# Side-chain replacements in a minibinder against a Rhodococcus Impact protein

The target is the Impact N-terminal domain-containing protein from an unclassified Rhodococcus.

Target sequence: MPAGTDIVAETEVKHSRFIAVLRRVDRATEAQDFLDEQRRRYPDARHHCWAYIAGDEPSERAERAGDDGEPAGTAGVPMLQVMRTRDLVDVAVVVTRYFGGVKLGAGGLVRAYSGRWQRWSTRRHWSAANASSC

Starting binder sequence: NEDEEVRRMRDEMRELIYRLAREPSPKLLLYAIIIMYPVNDMVYRYFEEAARDPELREEIRRDMREGLEGLREFVRRVEAAQ

The two are predicted to dock like this:
């Protein structure tokens, strides 16, 4: 994954807003700096949930996650589990959530993201070049 | 029974989310991460908050069924575009 490139996905449904940012990090201190940066960028958000995997070798690899006020194990650990499906290393993800007064169900989020992805793929060819920028 | 239905839906939704995350697109990885939130939230609410509230339990099951069907279709479209 190229250094210095942030990958962003964002959705808003019924006034709830989710902003996910993925950044390449080599070590835990860089992941902490990234989390601090996201907190400064979105200071009024209630939660900045996070996960990272950093370290070149499995024996040196740190895998950490935080729920940032969500119920224990409901945000950070699931994020880490998803990241593991790709065998990603040296990445951190922060998800910033704004609560808009309406509980967003899974159906609403899935429809929002599938619509967003469909619009993206309709306007651009899906290609291996897009995959390599991860 | 109803609790087993929720567990089956949870497991299938998680598997579909992992399929999205395995796509080479970094945007699909982030979508998968965000979608995992409401799946875990619904399961937590069903077993921890709605244990003695049949109306809320049915509402959550209905929302999970809707989410699962949408997720099946989303994965289908993503994989067909490959």
């Amino acid at each position: 994954m190229p250094a210095g490139t942030d990958i962003v996905a964002e959705t808003e449904v019924k006034h709830s807003r989710f902003i996910a940012v993925l950044r390449r990090v080599d070590r835990a201190t860089e992941a902490q700096d990234f989390l601090d940066e996201q907190r400064r960028r979105y200071p009024d958000a209630r939660h900045h949930c996070w996960a990272y995997i950093a370290g070149d070798e499995p024996s040196e690899r740190a895998e950490r996650a935080g729920d940032d006020g969500e119920p224990a194990g409901t945000a950070g650990v699931p994020m880490l589990q998803v990241m593991r499906t790709r065998d990603l290393v040296d990445v951190a993800v922060v998800v910033t959530r704004y609560f808009g007064g309406v509980k967003l169900g899974a159906g609403g989020l899935v429809r929002a993201y599938s619509g967003r992805w469909q619009r993206w793929s309709t306007r651009r060819h899906w290609s291996a070049a897009n995959a390599s920028s991860c | 029974n109803e609790d087993e239905e929720v567990r089956r839906m949870r497991d299938e939704m998680r598997e579909l989310i992992y399929r999205l995350a395995r796509e080479p697109s970094p945007k699909l990885l982030l979508y998968a991460i965000i979608i995992m939130y409401p799946v875990n939230d619904m399961v937590y609410r069903y077993f921890e908050e709605a244990a003695r509230d049949p109306e809320l339990r049915e509402e959550i099951r209905r929302d999970m069924r809707e989410g699962l069907e949408g997720l099946r279709e989303f994965v289908r479209r993503v994989e067909a575009a490959q």

All structures and binding effects described here are predicted by computer, and none has been measured in an experiment.

## M to S at position 13, S to I at 25, K to R at 27, L to I at 29

This variant is predicted to bind far worse than the starting design, which serves as the reference until a variant improves on it. Binder K27 originally hydrogen-bonds to the backbone of target V8, while the other replaced residues only graze the target. No reliable complex emerges, and the modest old contacts do not explain why.

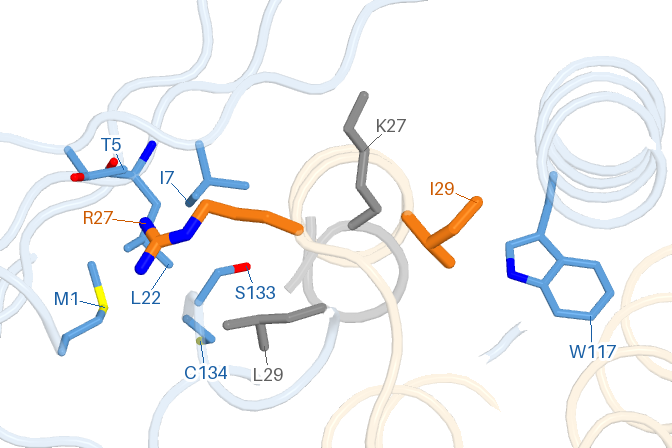
L to I at position 29 and K to R at 27 are overlaid on the reference pose, with old side chains gray, new ones orange and target residues, including I7, L22 and W117, blue. The close-ups each come from a single predicted structure, whose polar contacts are dashed; the discussion ignores those that don't recur across predictions.

## Y to F at position 31, N to W at 40

The predicted effect is negative. On binder helix 2, F31 keeps target Y113 and W117 but trades A9 for W120, while the bulky W40 extends from target P78 to G73, T74 and A75. Meanwhile, binder L30 loses target V8 and A20, and binder P26 loses target I7. The new contacts may come at the expense of seating the helix properly.

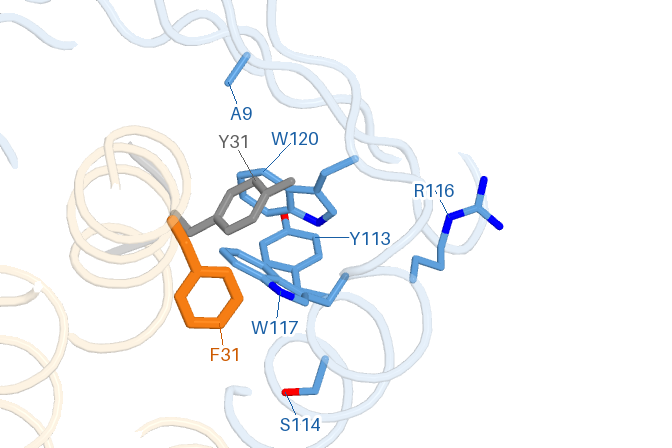
Y to F at position 31, beside target A9, Y113, W117 and W120.

## P to V at position 24, M to L at 36 and 42, Y to M at 44

Predicted binding is essentially unchanged, so the reference stays. In the binder's loop, V24 gains a backbone hydrogen bond to target R86, but neighboring E23 loses one. Along helix 2, position 36 gives up target V82, position 42 loosens against A106, and position 44 leaves P71 and T74. These contacts appear dispensable or compensated.

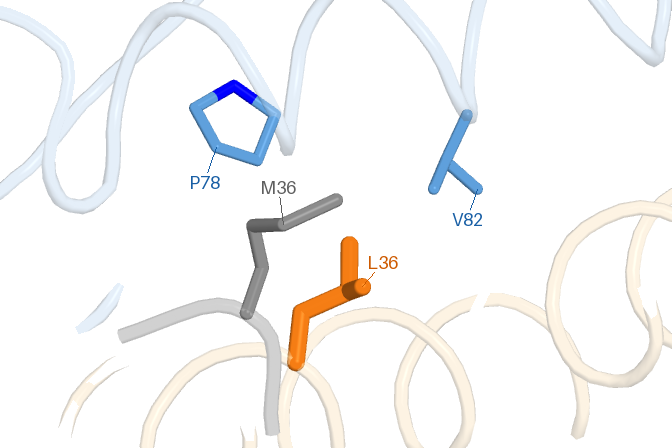
M to L at position 36, near target P78 and V82.

## N to V at position 40, R to T at 77

The result is a large predicted loss, with no dependable placement of the binder. In the reference, N40 rests on target P78, and R77 in helix 3 skims target S114, W117 and Q118. Valine and threonine both branch near the backbone, which can destabilize helices, but the contacts establish no cause.

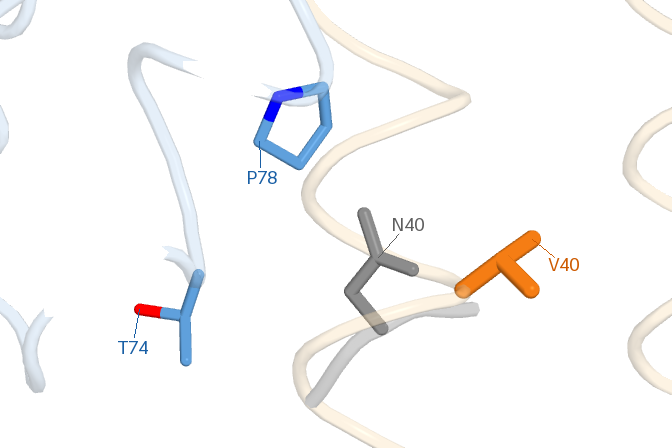
N to V at position 40, overlaid on the reference pose near target T74 and P78.

## A to Y at position 21, P to V at 24, L to N at 30, R to Y at 45

Together these replacements are predicted to diminish binding sharply, leaving the bound arrangement uncertain. Binder L30 normally fills a hydrophobic patch formed by target strand residues I7, V8, A9, A20, L22 and V93. Burying a polar asparagine there is a plausible cost, although tyrosine at 21 might also disturb that position's backbone hydrogen bond to target R86.

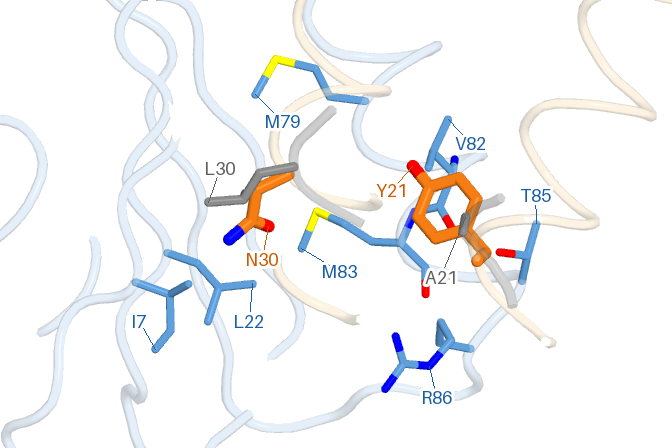
L to N at position 30 and A to Y at 21, overlaid on the reference pose near target I7, L22, V82 and R86.

## Y to L at position 44, F to Y at 74

The variant is predicted to bind about as well as the reference and is not adopted. Binder L44 retains target P71 but loses T74. On helix 3, Y74 keeps target S114 and W117 while exchanging Y113 for Q118, suggesting that this aromatic site has room for a hydroxyl.

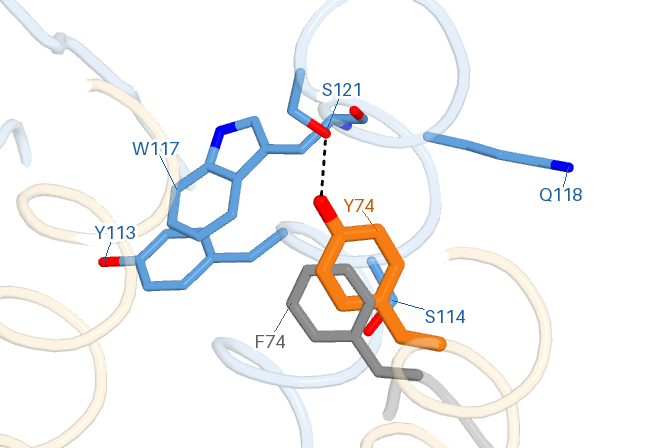
F to Y at position 74, beside target Y113, S114, W117 and Q118.

## Y to I at position 31, P to V at 38

This pair brings a large predicted gain and becomes the reference. The smaller I31 keeps target Y113 while releasing A9 and W117. Binder V38 adds target F18 to the proline's contacts with A106 and L109, and binder D41 gains a salt bridge to target R97.

Proline lacks the backbone NH used in helical hydrogen bonding, so valine may improve helix 2 as well as its hydrophobic fit. Neither replacement is tested alone, however, so the credit belongs to the pair.

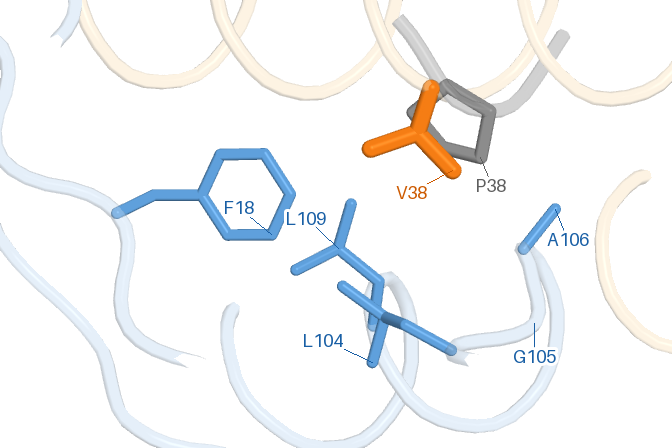
P to V at position 38, among target F18, A106 and L109.

## Y to N at position 18, E to G at 66

The predicted effect is neutral, and the reference stands. On binder helix 1, N18 keeps target T85 but no longer reaches V82. Position 66 in helix 3 only brushes target G107 before and after. Neither original side chain seems essential here.

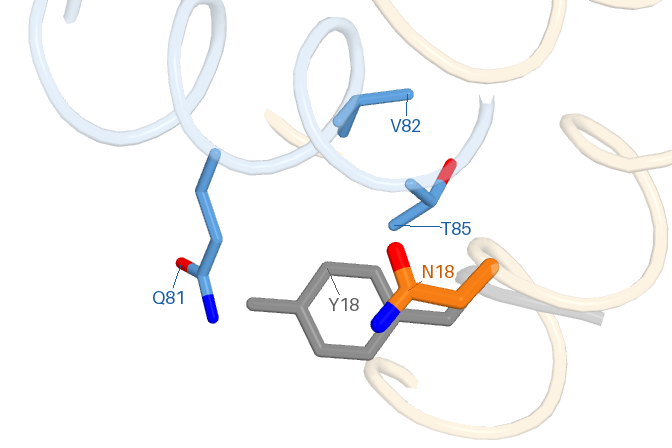
Y to N at position 18, near target Q81, V82 and T85.

## K to R at position 27, N to S at 40

These replacements are predicted to boost binding, and both enter the reference. Binder R27 preserves the hydrogen bond to the backbone of target V8 but drops the lysine's contact with target W120. Binder S40 lies against target P78, as asparagine does. The contacts offer no clear explanation, though a small polar residue may suit position 40 better than the earlier tryptophan or valine.

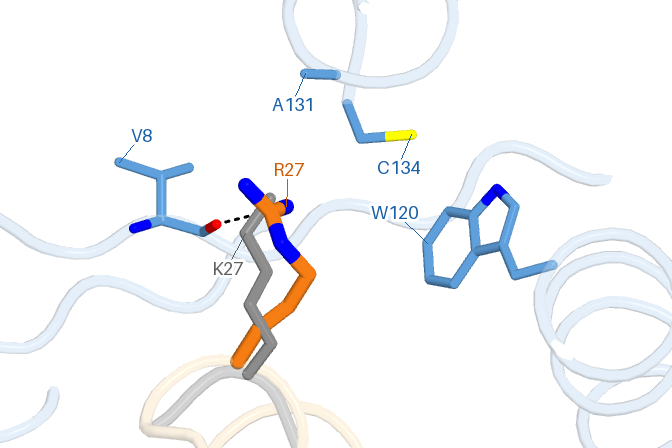
K to R at position 27, near target V8 and W120.

## M to L at position 13, I to Q at 31, Y to F at 37, R to Y at 77

A large predicted loss follows, without a trustworthy bound structure. In the reference, Y37 nestles among target F18, C49, A75, V95 and R97 and hydrogen-bonds to E70, a bond phenylalanine cannot make. The variant also puts a polar glutamine where I31 meets target Y113 and removes the arginine that hydrogen-bonds to target Q118. Any of these changes could contribute.

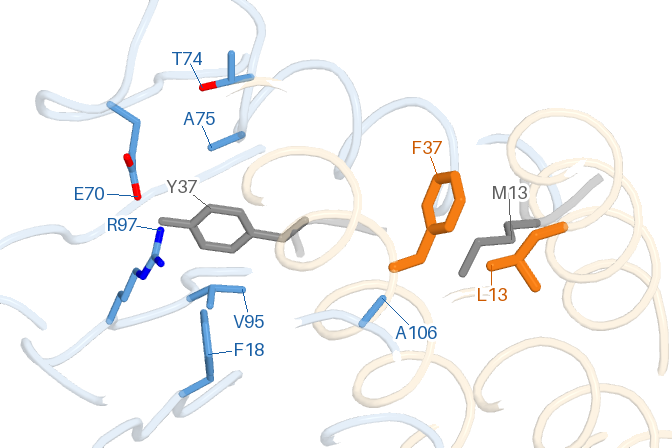
Y to F at position 37 and M to L at 13, overlaid on the reference pose near target F18, E70, R97 and A106.

## Y to F at position 18, P to L at 26, I to L at 35, Y to H at 44

The variant is predicted to bind better, and all four replacements pass into the reference. Binder F18 adds target Q81 to its neighbors V82 and T85, and binder R14 gains a hydrogen bond to the same glutamine. L26 maintains contact with target I7, H44 keeps target P71 and T74, and L35 eases away from target V110.

A closer fit of helix 1 may help, as may leucine's preference for helices, but the contributions cannot be separated.

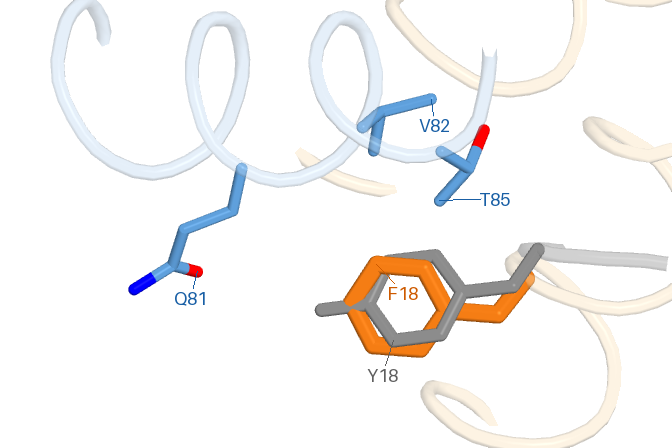
Y to F at position 18, against target Q81, V82 and T85.

## L to F at position 26, I to R at 31

The predicted effect is strongly negative, and the binder finds no convincing position. In the reference, L26 touches target I7 and I31 touches target Y113. Arginine, like the earlier glutamine, may be too polar for position 31, although the larger ring at 26 could also interfere.

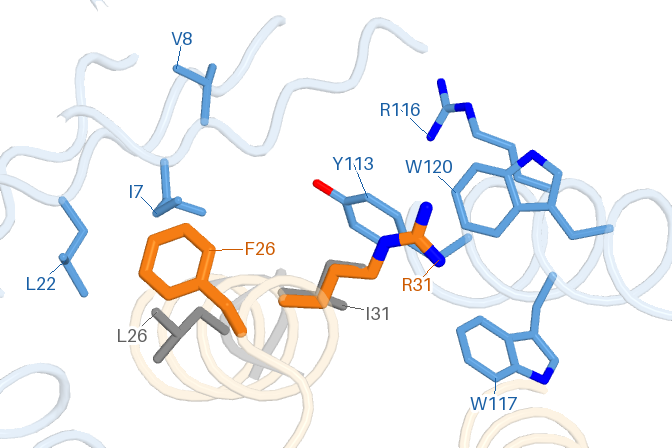
L to F at position 26 and I to R at 31, overlaid on the reference pose near target I7, Y113 and W117.

## L to A at position 71, Q to R at 82

Predicted binding hardly moves, and neither replacement is kept. Shortening L71 in binder helix 3 removes most of its contact with target V110, which therefore seems secondary. The binder's terminal residue 82 makes no lasting contact in either form.

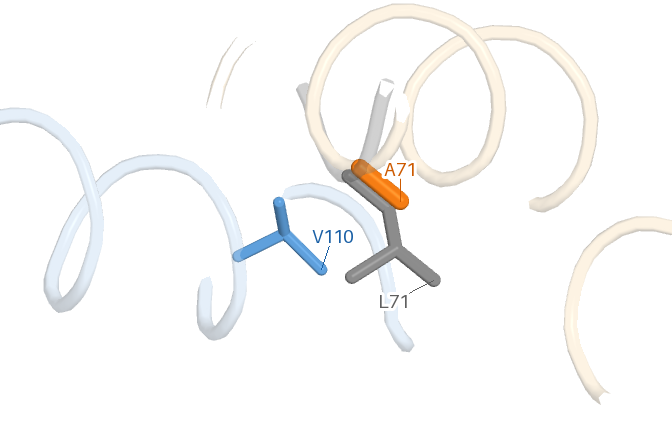
L to A at position 71, opposite target V110.

## R to E at position 8, R to L at 14, L to A at 30, I to L at 33

This combination is predicted to diminish binding greatly. Binder A30 scarcely reaches the strand patch that leucine fills, and L14 loses the hydrogen bond to target Q81. L33 still meets target M79, V82 and V93, while binder position 8 stays off the interface. An underfilled hydrophobic patch is a likely contributor.

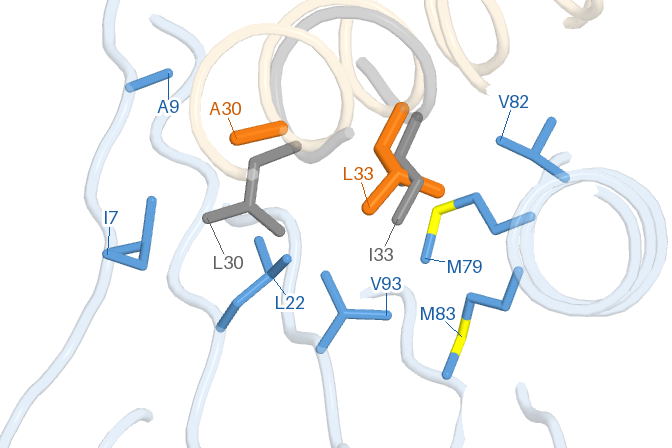
I to L at position 33 and L to A at 30, near target I7, L22, M79 and V93.

## A to N at position 21, L to F at 30

The variant is predicted to bind much worse. On helix 1, N21 turns a glancing contact into hydrogen bonds with target V82, T85 and R86. Binder F30, however, leaves target V8 and V93 for W120 and T122, and binder I33 loses target M83. The ring may fit the patch poorly, and new hydrogen bonds need not help when they merely replace bonds to water.

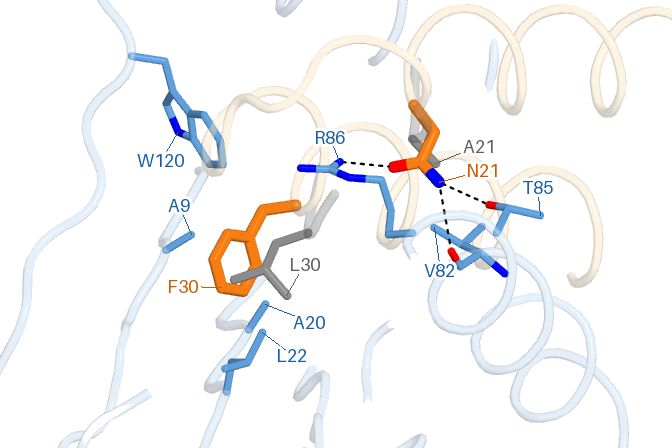
L to F at position 30 and A to N at 21, near target L22, T85, R86 and W120.

## L to E at position 29, V to N at 38

Here the predicted loss is large. Binder L29 lies against target V82 and R86, and V38 against target F18, A106 and L109. Neither polar successor holds a stable contact, and the binder shifts. These largely nonpolar surfaces probably cannot repay the cost of stripping water from a carboxylate or an amide.

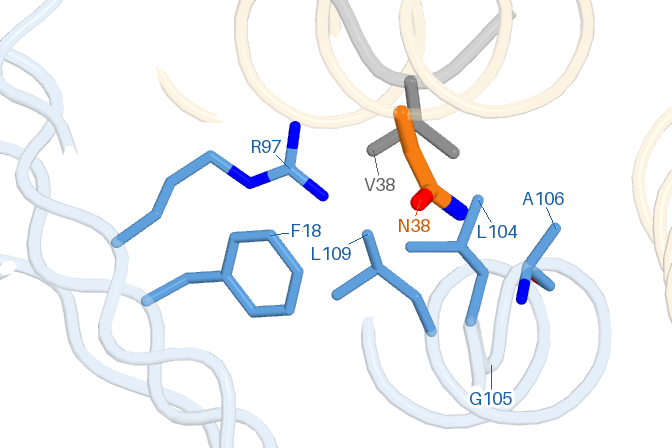
V to N at position 38, with target F18, A106 and L109.

## R to E at position 22, L to A at 30, M to F at 42, R to E at 45

The predicted effect is negative. The binder changes position, and A30 retains only target L22 from the strand patch. F42 leaves target A106, and E45 loses target K103 despite their opposite charges, while E22 settles against target T85. Shrinking L30 may again weaken an anchor, though it is not the only change.

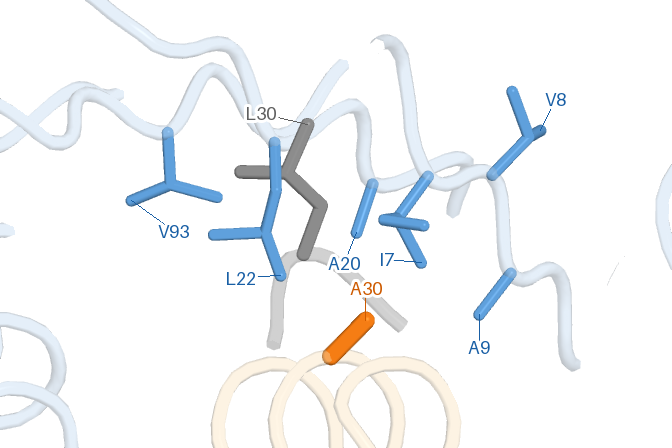
L to A at position 30, with target I7, V8, A9, A20, L22 and V93.

## A to R at position 21, L to K at 35

This pair is predicted to diminish binding severely. Binder R21 presses against target T85, while K35 leaves the edge of target L109 and V110. The displaced binder loses contacts with target Q81, Y113 and W117. Long, charged side chains may be hard to accommodate even where the originals touch only lightly.

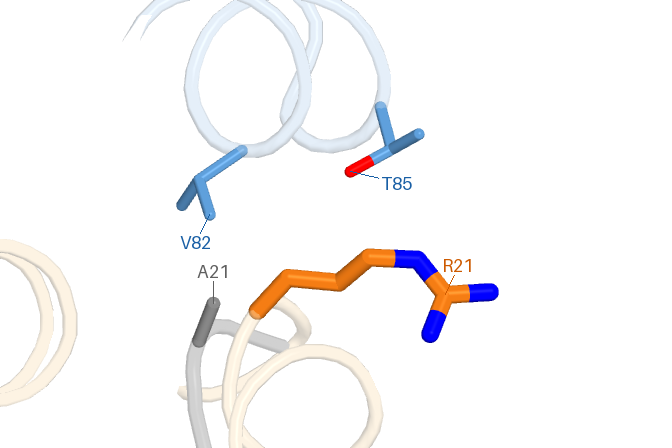
A to R at position 21, near target V82 and T85.

## The resulting design and what the target favors

The best design is predicted to bind far better than the start. It carries Y to F at position 18, P to L at 26, K to R at 27, Y to I at 31, I to L at 35, P to V at 38, N to S at 40 and Y to H at 44.

Final binder sequence: NEDEEVRRMRDEMRELIFRLAREPSLRLLLIAIILMYVVSDMVHRYFEEAARDPELREEIRRDMREGLEGLREFVRRVEAAQ

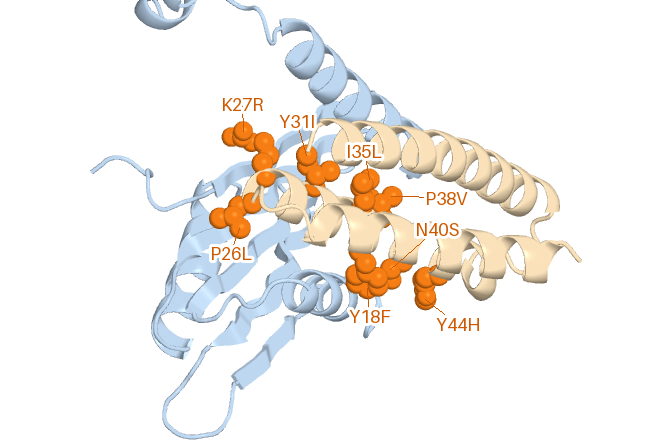
The whole final complex, with the target pale blue, the binder pale orange and side chains that differ from the start as orange spheres.

The predictions favor a binder whose helix 2 presents well-fitted aliphatic side chains: leucine at 30 on the target's strands, isoleucine at 31 against target Y113, and valine at 38 against target F18, A106 and L109. Binder L29, I33 and I34 extend this nonpolar face. Further along, the favored design pairs Y37 with target E70 and D41 with target R97, and places a small serine at 40.

The flanking helices add support, with binder R14 and F18 near target Q81, an aromatic residue at 74 against target W117, and R77 bonded to target Q118. Binder positions 18, 44, 66 and 71 appear more tolerant of change.

The predictions disfavor variants that shrink, enlarge or polarize L30, put polar or charged residues at 29, 31, 35 or 38, enlarge A21, or replace R77. Because every replacement arrives with others, these preferences are inferences, best supported where they recur, as at positions 30 and 31.